# Mutating a minibinder against a Streptomyces DUF4265 protein

The target is a DUF4265 domain-containing protein from an unclassified Streptomyces, possibly a single domain of it.

Target sequence: MIRVEPSALQPTIRLLAGKKTSGEPVFEEVPVEELTPPGEYRLLASPGLVLGVACGDVVRVDSTTGEFDVLLRGGNLCIQLYGPPPVGDSVAQAIESLGGWRDGRASKLTVFTLPAVRGFSEVENVLNSVAEENSGVEWFYGNVYEKDGVTPLNWWK

Starting minibinder: MTPAEVIAQFGDDFLESFLKGFFSSDEEDEEEEEELEEKYDKEFDKYIEELSKVKREMKEYFNEALQ

All structures and binding effects described here come from computation, and none has been measured.

## 1. Phe22Trp and Phe23Tyr

Both mutations fall in a binder loop. The starting design cannot be placed reliably on the target, so neither phenylalanine has known partners.

By the model, the variant is about as likely to bind as before. It also lacks a dependable placement, leaving no contacts to interpret. The starting design remains the template.

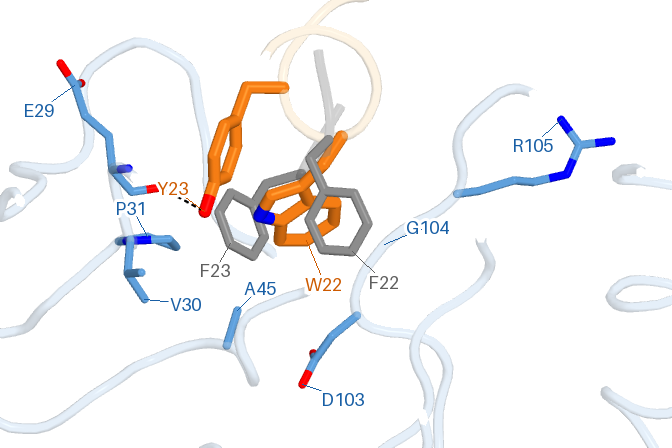
Phe22Trp and Phe23Tyr near target Pro31, Ala45 and Arg105, with old side chains gray, new ones orange and target residues blue. Dashes in these pictures mark polar contacts in a single prediction; the description keeps to bonds found in a majority of the models.

## 2. Phe23Tyr, Leu36Phe and Met58Gln

The loop tyrosine now comes with two mutations in helix 3. None of the old residues has established contacts.

This variant is a better predicted binder and becomes the template. A defined complex appears, in which Tyr23 hydrogen-bonds to target Glu28 and rests against Pro31 and Ala45. Phe36 meets target Ser107 and Lys108, while Gln58 hydrogen-bonds to target Tyr145 and the Gly149 backbone. Together they may anchor the binder at well-separated points, though their shares cannot be told apart.

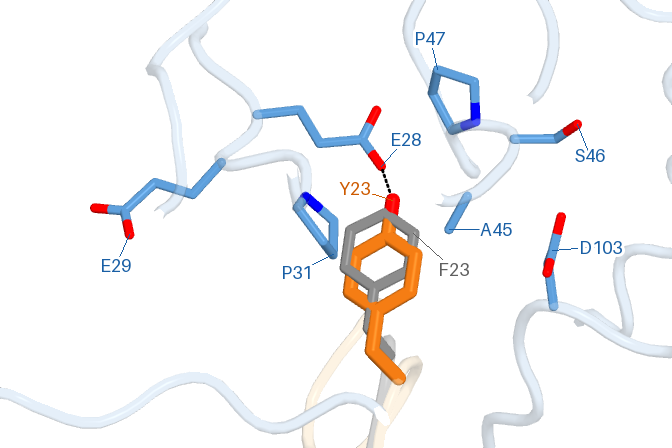
Phe23Tyr beside target Glu28, Pro31 and Ala45.

## 3. Leu15His, Tyr23Phe and Phe44Glu

Leu15, in helix 2, touches target Val26. Tyr23 bonds to target Glu28, and Phe44, in helix 3, lies against target Lys108.

The model finds this variant far less likely to bind, and it has no reliable placement. Replacing two hydrophobic side chains with polar ones and removing a hydroxyl could each contribute.

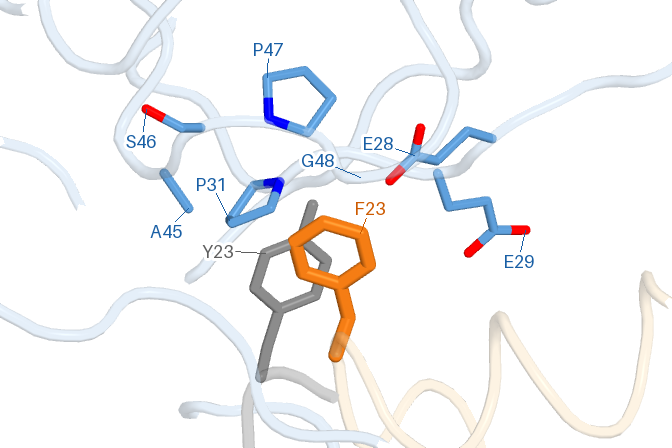
Tyr23Phe with target Glu28, Pro31 and Ala45.

## 4. Phe22Leu and Glu37Ala

Loop residue Phe22 sits among target Gly48, Gly104, Arg105, Leu109 and Val111, sharing a backbone hydrogen bond with Arg105. Glu37, in helix 3, only grazes target Lys108.

The result is a better predicted binder, and both mutations are carried forward. Leu22 keeps the backbone bond and trades target Gly48 for Ala106, while Ala37 has no lasting partner. Binder Phe18 also reaches target Lys108. Leucine may fit this hydrophobic hollow more comfortably, but helix-favoring alanine could also help.

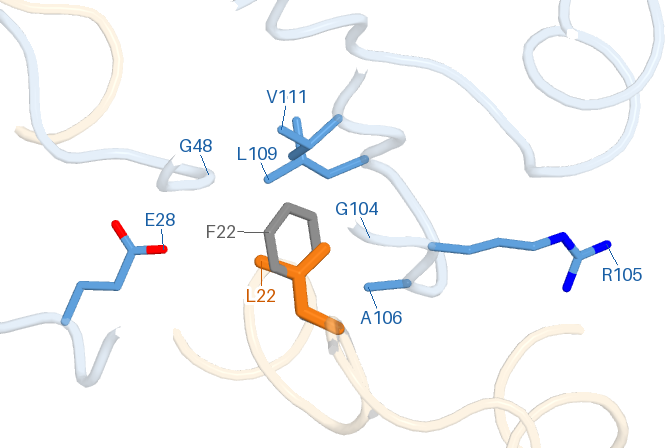
Phe22Leu among target Gly104, Arg105, Leu109 and Val111.

## 5. Thr2Asp and Gln58Ile

Thr2, near the binder's N-terminus, touches target Leu51. Gln58 contacts target Phe140 and Tyr145 and hydrogen-bonds to the Gly149 backbone.

Predicted binding is poorer, so the template stands. Ile58 stays on target Tyr145 and adds Val150, but its side chain cannot bond to Gly149. Asp2 lies against target Asp148. The lost bond and the neighboring negative charges are both plausible costs.

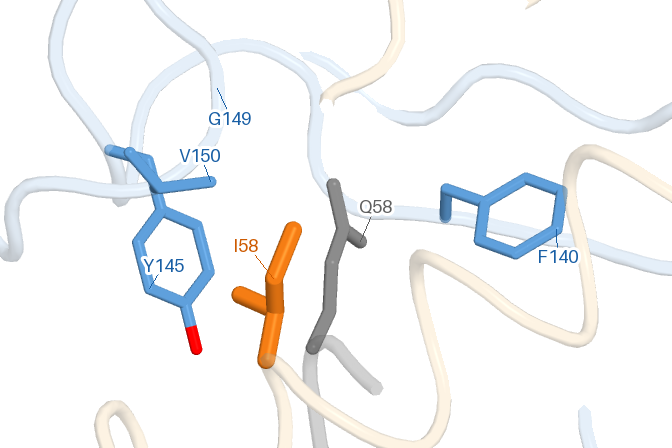
Gln58Ile near target Tyr145, Gly149 and Val150.

## 6. Lys55Arg and Tyr61Arg

Both positions are in helix 3. Lys55 lies along target Glu138, Trp139 and Phe140, bonding to the Trp139 backbone. Tyr61 only brushes target Tyr145, Val150 and Pro152.

This variant is far more likely to bind, by the model, and takes over as the template. The binder shifts, and Arg55 hydrogen-bonds to target Gln80, Tyr82 and the Tyr141 backbone while resting on Phe140. Arg61 remains peripheral. Arginine's broad guanidinium group can bridge neighboring strands, making Arg55 the likelier contributor, although neither mutation is tested alone.

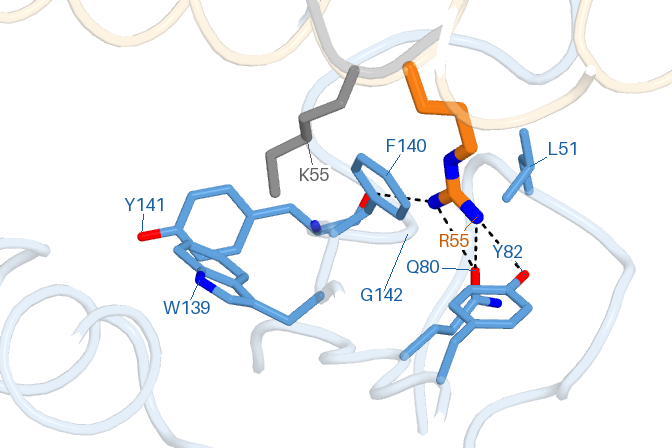
Lys55Arg with target Gln80, Tyr82, Phe140 and Tyr141.

## 7. Pro3Val and Glu33Lys

Pro3, in helix 1, touches target Leu51 and Gly149. Glu33, in helix 3, rests against target Pro85.

The pair gives a much poorer predicted binder and is dropped. Val3 keeps only target Leu51. Lys33 bonds to the backbone of target Arg105 but brings its positive charge close to that arginine's. Repulsion may contribute, as may losing a proline suited to starting a helix.

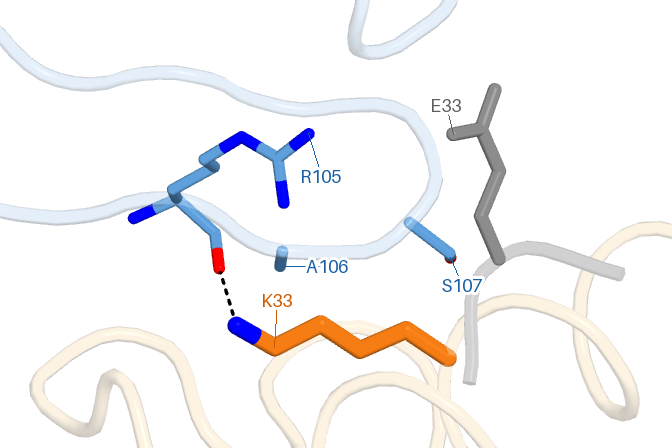
Glu33Lys near target Arg105, Ala106 and Ser107, with the old binder laid onto the new pose.

## 8. Pro3Val and Arg55Lys

Pro3 contacts target Leu51 and Gly149, while Arg55 links target Gln80, Tyr82 and Tyr141.

Binding becomes far less likely in the model, and the template is kept. Val3 again misses target Gly149. Lys55 exchanges the arginine's network for a bond to the target's Trp139 backbone, and binder Arg56 loses its salt bridge to target Glu138. Either mutation could be responsible.

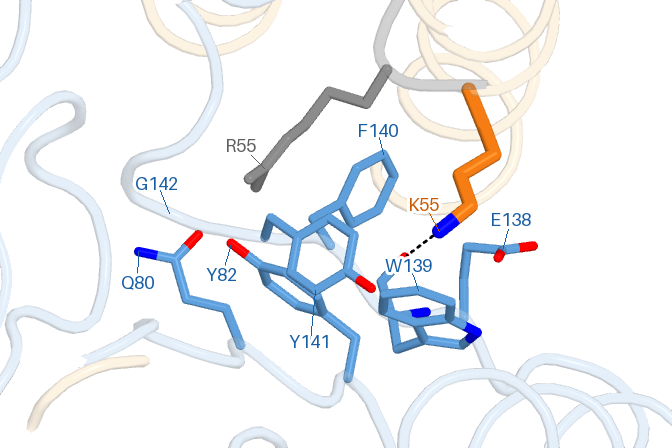
Arg55Lys beside target Gln80, Tyr82, Trp139 and Tyr141.

## 9. Ala4Leu and Glu33Lys

Ala4, in helix 1, makes only glancing contact with target Ala17 and Gly18. Glu33 touches target Pro85.

The variant is a poorer predicted binder and is set aside. Leu4 meets target Asp148, an unpromising partner for a hydrophobic group. Lys33 again bonds to the target's Arg105 backbone, while binder Phe18 and Phe36 lose target Lys108 and Ser107, respectively. The new contacts apparently fail to repay that lost packing.

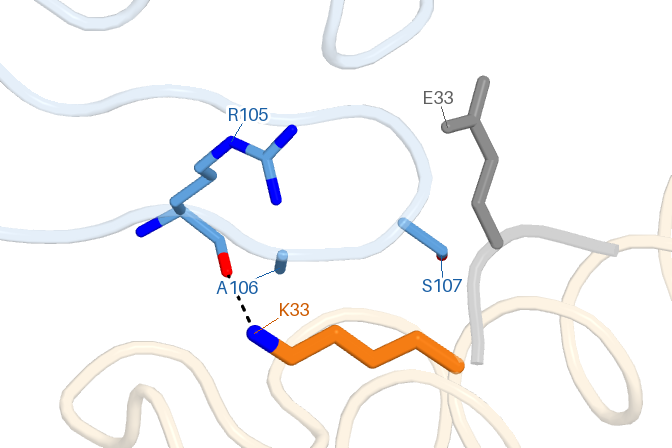
Glu33Lys by target Arg105, Ala106 and Ser107, with the old binder superposed on the new pose.

## 10. Ala4Leu and Ser52Lys

Ala4 sits lightly against target Ala17 and Gly18. Ser52, in helix 3, hydrogen-bonds to target Glu138.

By the model, this variant is less likely to bind, so the template is unchanged. Leu4 again meets target Asp148. Lys52 stretches across target Tyr82, Glu138 and Phe140 and bonds to the Gly136 backbone. Meanwhile, binder Phe44, Tyr47 and Leu51 all leave target Tyr82, suggesting that the long lysine crowds out this hydrophobic cluster.

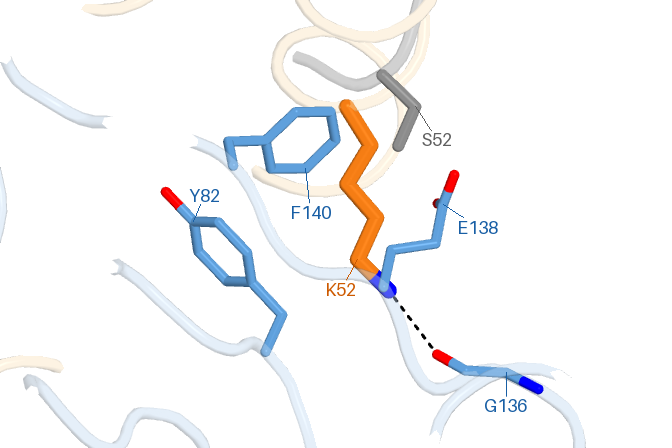
Ser52Lys among target Tyr82, Gly136, Glu138 and Phe140.

## 11. Leu22Phe, Arg55Ala and Asn63Ser

Leu22 fills the hollow by target Leu109 and Val111, and Arg55 bonds to target Gln80, Tyr82 and Tyr141. Asn63, in helix 3, skims target Glu124.

A far poorer predicted binder results, and it is discarded. The binder moves, with Phe22 recovering its earlier contacts and Ser63 finding no stable partner. Ala55 touches target Glu138 and Phe140 but has no polar side chain. Lost hydrogen bonds and a less comfortable loop fit may both matter.

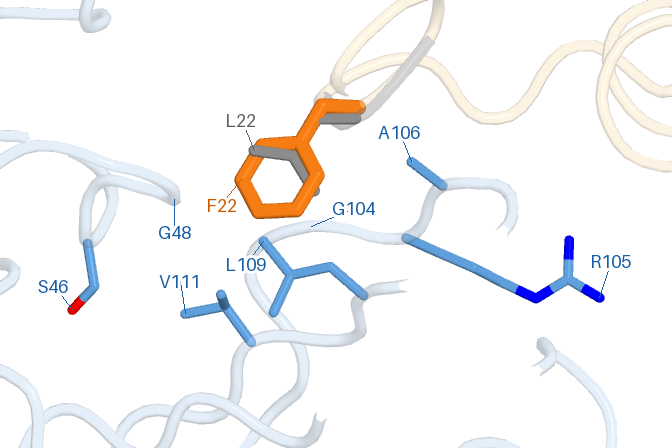
Leu22Phe with target Gly48, Arg105, Leu109 and Val111.

## 12. Asp29Lys, Arg55Lys and Leu66Asn

All three positions lie in helix 3. Asp29 forms a salt bridge with target Arg105, Arg55 bonds to target Gln80, Tyr82 and Tyr141, and Leu66 touches target Phe120.

The variant is about as good a predicted binder as the template, which stays. In a shifted pose, Lys29 and Lys55 bond to the backbones of target Arg105 and Trp139, respectively, while Asn66 has no consistent partner. The contacts do not explain why these losses are tolerated, but Arg55 is evidently dispensable in this setting.

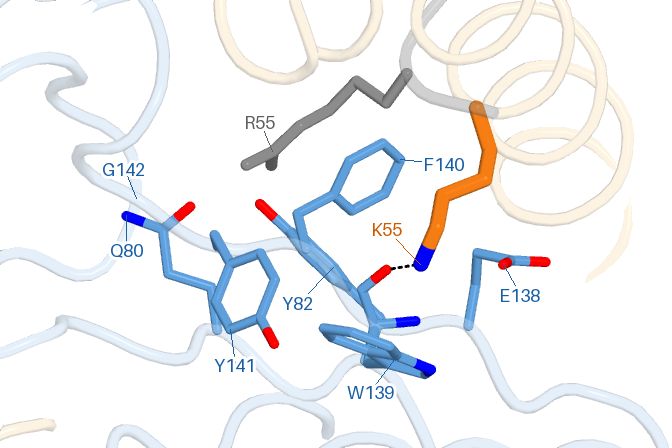
Arg55Lys near target Gln80, Tyr82, Trp139 and Phe140.

## 13. Ile7Leu and Asn63His

Ile7, in helix 1, rests against target Leu49. Asn63 is only just in contact with target Glu124.

The model makes this variant much less likely to bind, and neither mutation is kept. Leu7 retains target Leu49, and His63 gains a hydrogen bond to target Glu124. However, the binder shifts, separating its Ala8 from target Lys19 and its Phe18 from target Lys108. The local contacts offer little explanation for so large a decline.

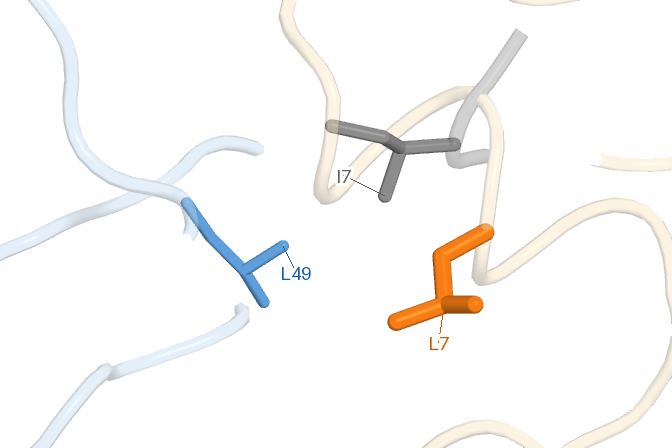
Ile7Leu next to target Leu49, with the old binder laid onto the new pose.

## 14. Pro3Met and Tyr23Arg

Pro3 touches target Leu51 and Gly149. Tyr23 lies against target Pro31, Ala45 and Asp103 and now bonds to the Ser46 backbone.

This is a far poorer predicted binder, with no trustworthy position on the target, and it is rejected. Both mutations swap a ring for a long, flexible chain, which may loosen two anchoring points at once.

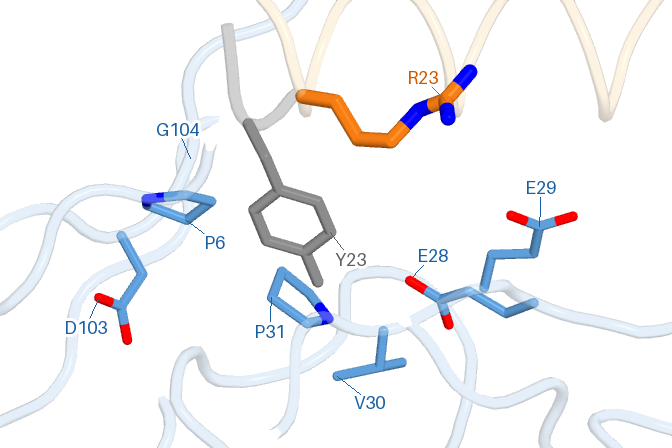
Tyr23Arg near target Glu28, Pro31 and Asp103, with the variant laid onto the earlier design's pose.

## 15. Lys59Ile and Leu66Trp

Lys59, in helix 3, lies against target Trp139 and bonds to its backbone. Leu66 contacts target Phe120.

Predicted binding is far poorer, and the template holds. The pose changes, leaving Ile59 in faint contact with target Tyr145 and Trp66 against target Trp156. Isoleucine cannot reproduce the lysine's hydrogen bond, and the bulky tryptophan may displace the end of the helix.

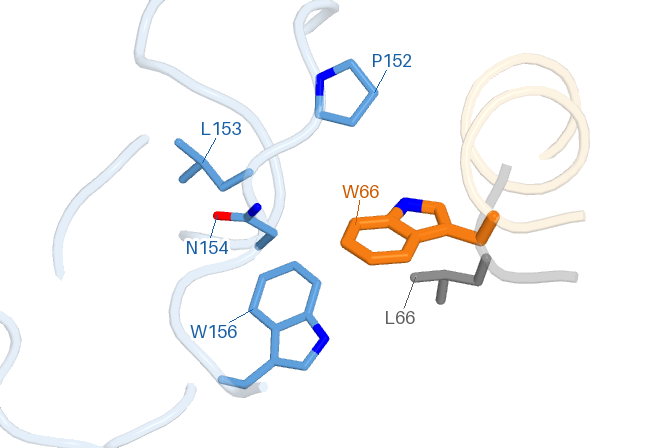
Leu66Trp near target Pro152 and Trp156, with the old binder superposed on the new pose.

## 16. Leu19Trp and Asn63Lys

Leu19, in helix 2, sits against target Glu28 and Leu49. Asn63 grazes target Glu124.

By the model, the variant is far less likely to bind, so it is not kept. Trp19 adds target Phe27, while Lys63 forms no lasting salt bridge. Binder Ile7 loses target Leu49, and binder Phe18 loses target Tyr82. The large indole may wedge these neighbors away from the surface.

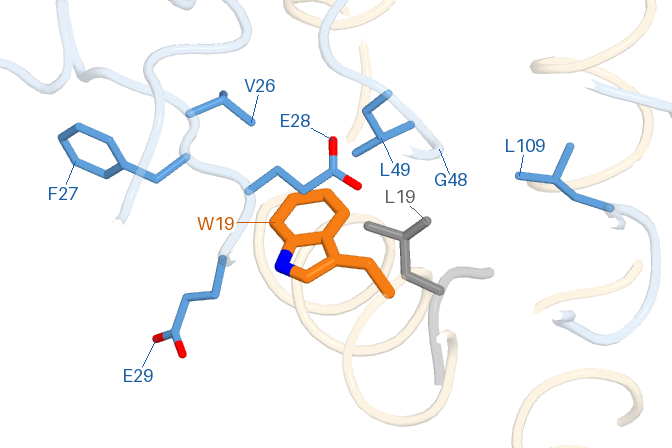
Leu19Trp among target Phe27, Glu28 and Leu49.

## 17. Tyr23Phe and Arg55Lys

Tyr23 bonds to the target's Ser46 backbone beside Pro31 and Ala45. Arg55 ties together target Gln80, Tyr82 and Tyr141.

These mutations yield a much poorer predicted binder and are dropped. Phe23 keeps target Pro31 and Ala45 but cannot make the hydrogen bond, and Lys55 returns to the target's Trp139 backbone. Since Lys55 is tolerated in variant 12, the missing hydroxyl is a reasonable suspect, alone or combined with the loss of arginine.

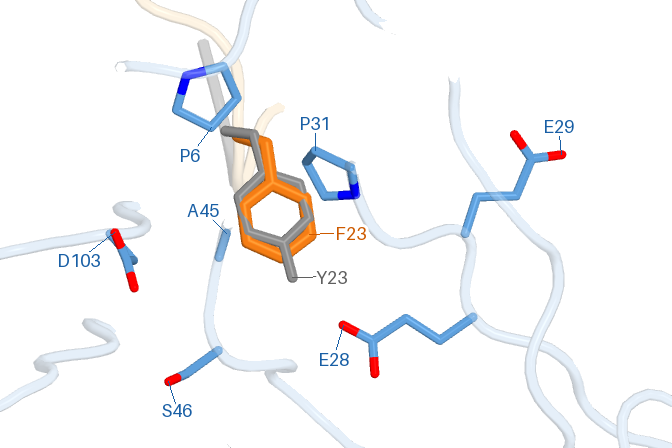
Tyr23Phe beside target Pro31, Ala45 and Ser46.

## The resulting design

Variant 6 is the best overall and a far better predicted binder than the start, with a confidently modelled interface. It carries Phe22Leu, Phe23Tyr, Leu36Phe, Glu37Ala, Lys55Arg, Met58Gln and Tyr61Arg.

Final sequence: MTPAEVIAQFGDDFLESFLKGLYSSDEEDEEEEEEFAEKYDKEFDKYIEELSKVRREQKERFNEALQ

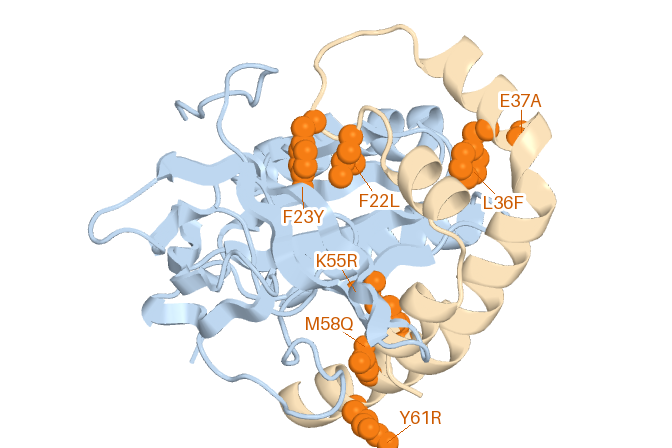
The final complex, with the target pale blue, the binder pale orange and side chains that differ from the start as orange spheres.

## What the target wants from a binder

Because mutations come in groups, individual preferences are inferences. In the binder's loop, the predictions favor leucine at 22, against target Leu109 and Val111, and tyrosine at 23, combining ring packing with a hydrogen bond. They also favor hydrophobic cover for two exposed target residues: binder Ile7, Phe18 and Leu19 around Leu49, and binder Phe18, Phe44, Tyr47, Ile48 and Leu51 around Tyr82.

Along helix 3, the favored pattern mixes polar and aromatic side chains. Small Ser52 bonds to target Glu138, and Arg55 reaches target Gln80, Tyr82 and Tyr141, though lysine can serve in one setting. Gln58 and Lys59 bond to the target's backbone. Phe36 covers target Ser107 and Lys108, and Phe62 sits among target Phe120, Tyr141, Val144 and Trp156.

The predictions disfavor variants that replace binder Pro3 or Tyr23, add bulk at 4, 19, 52 or 66, put lysine at 33, or make 58 or 59 hydrophobic. Variants altering Asn63 also fare poorly, for unclear reasons. In these models, a new local contact seldom makes up for disturbing the packing around it.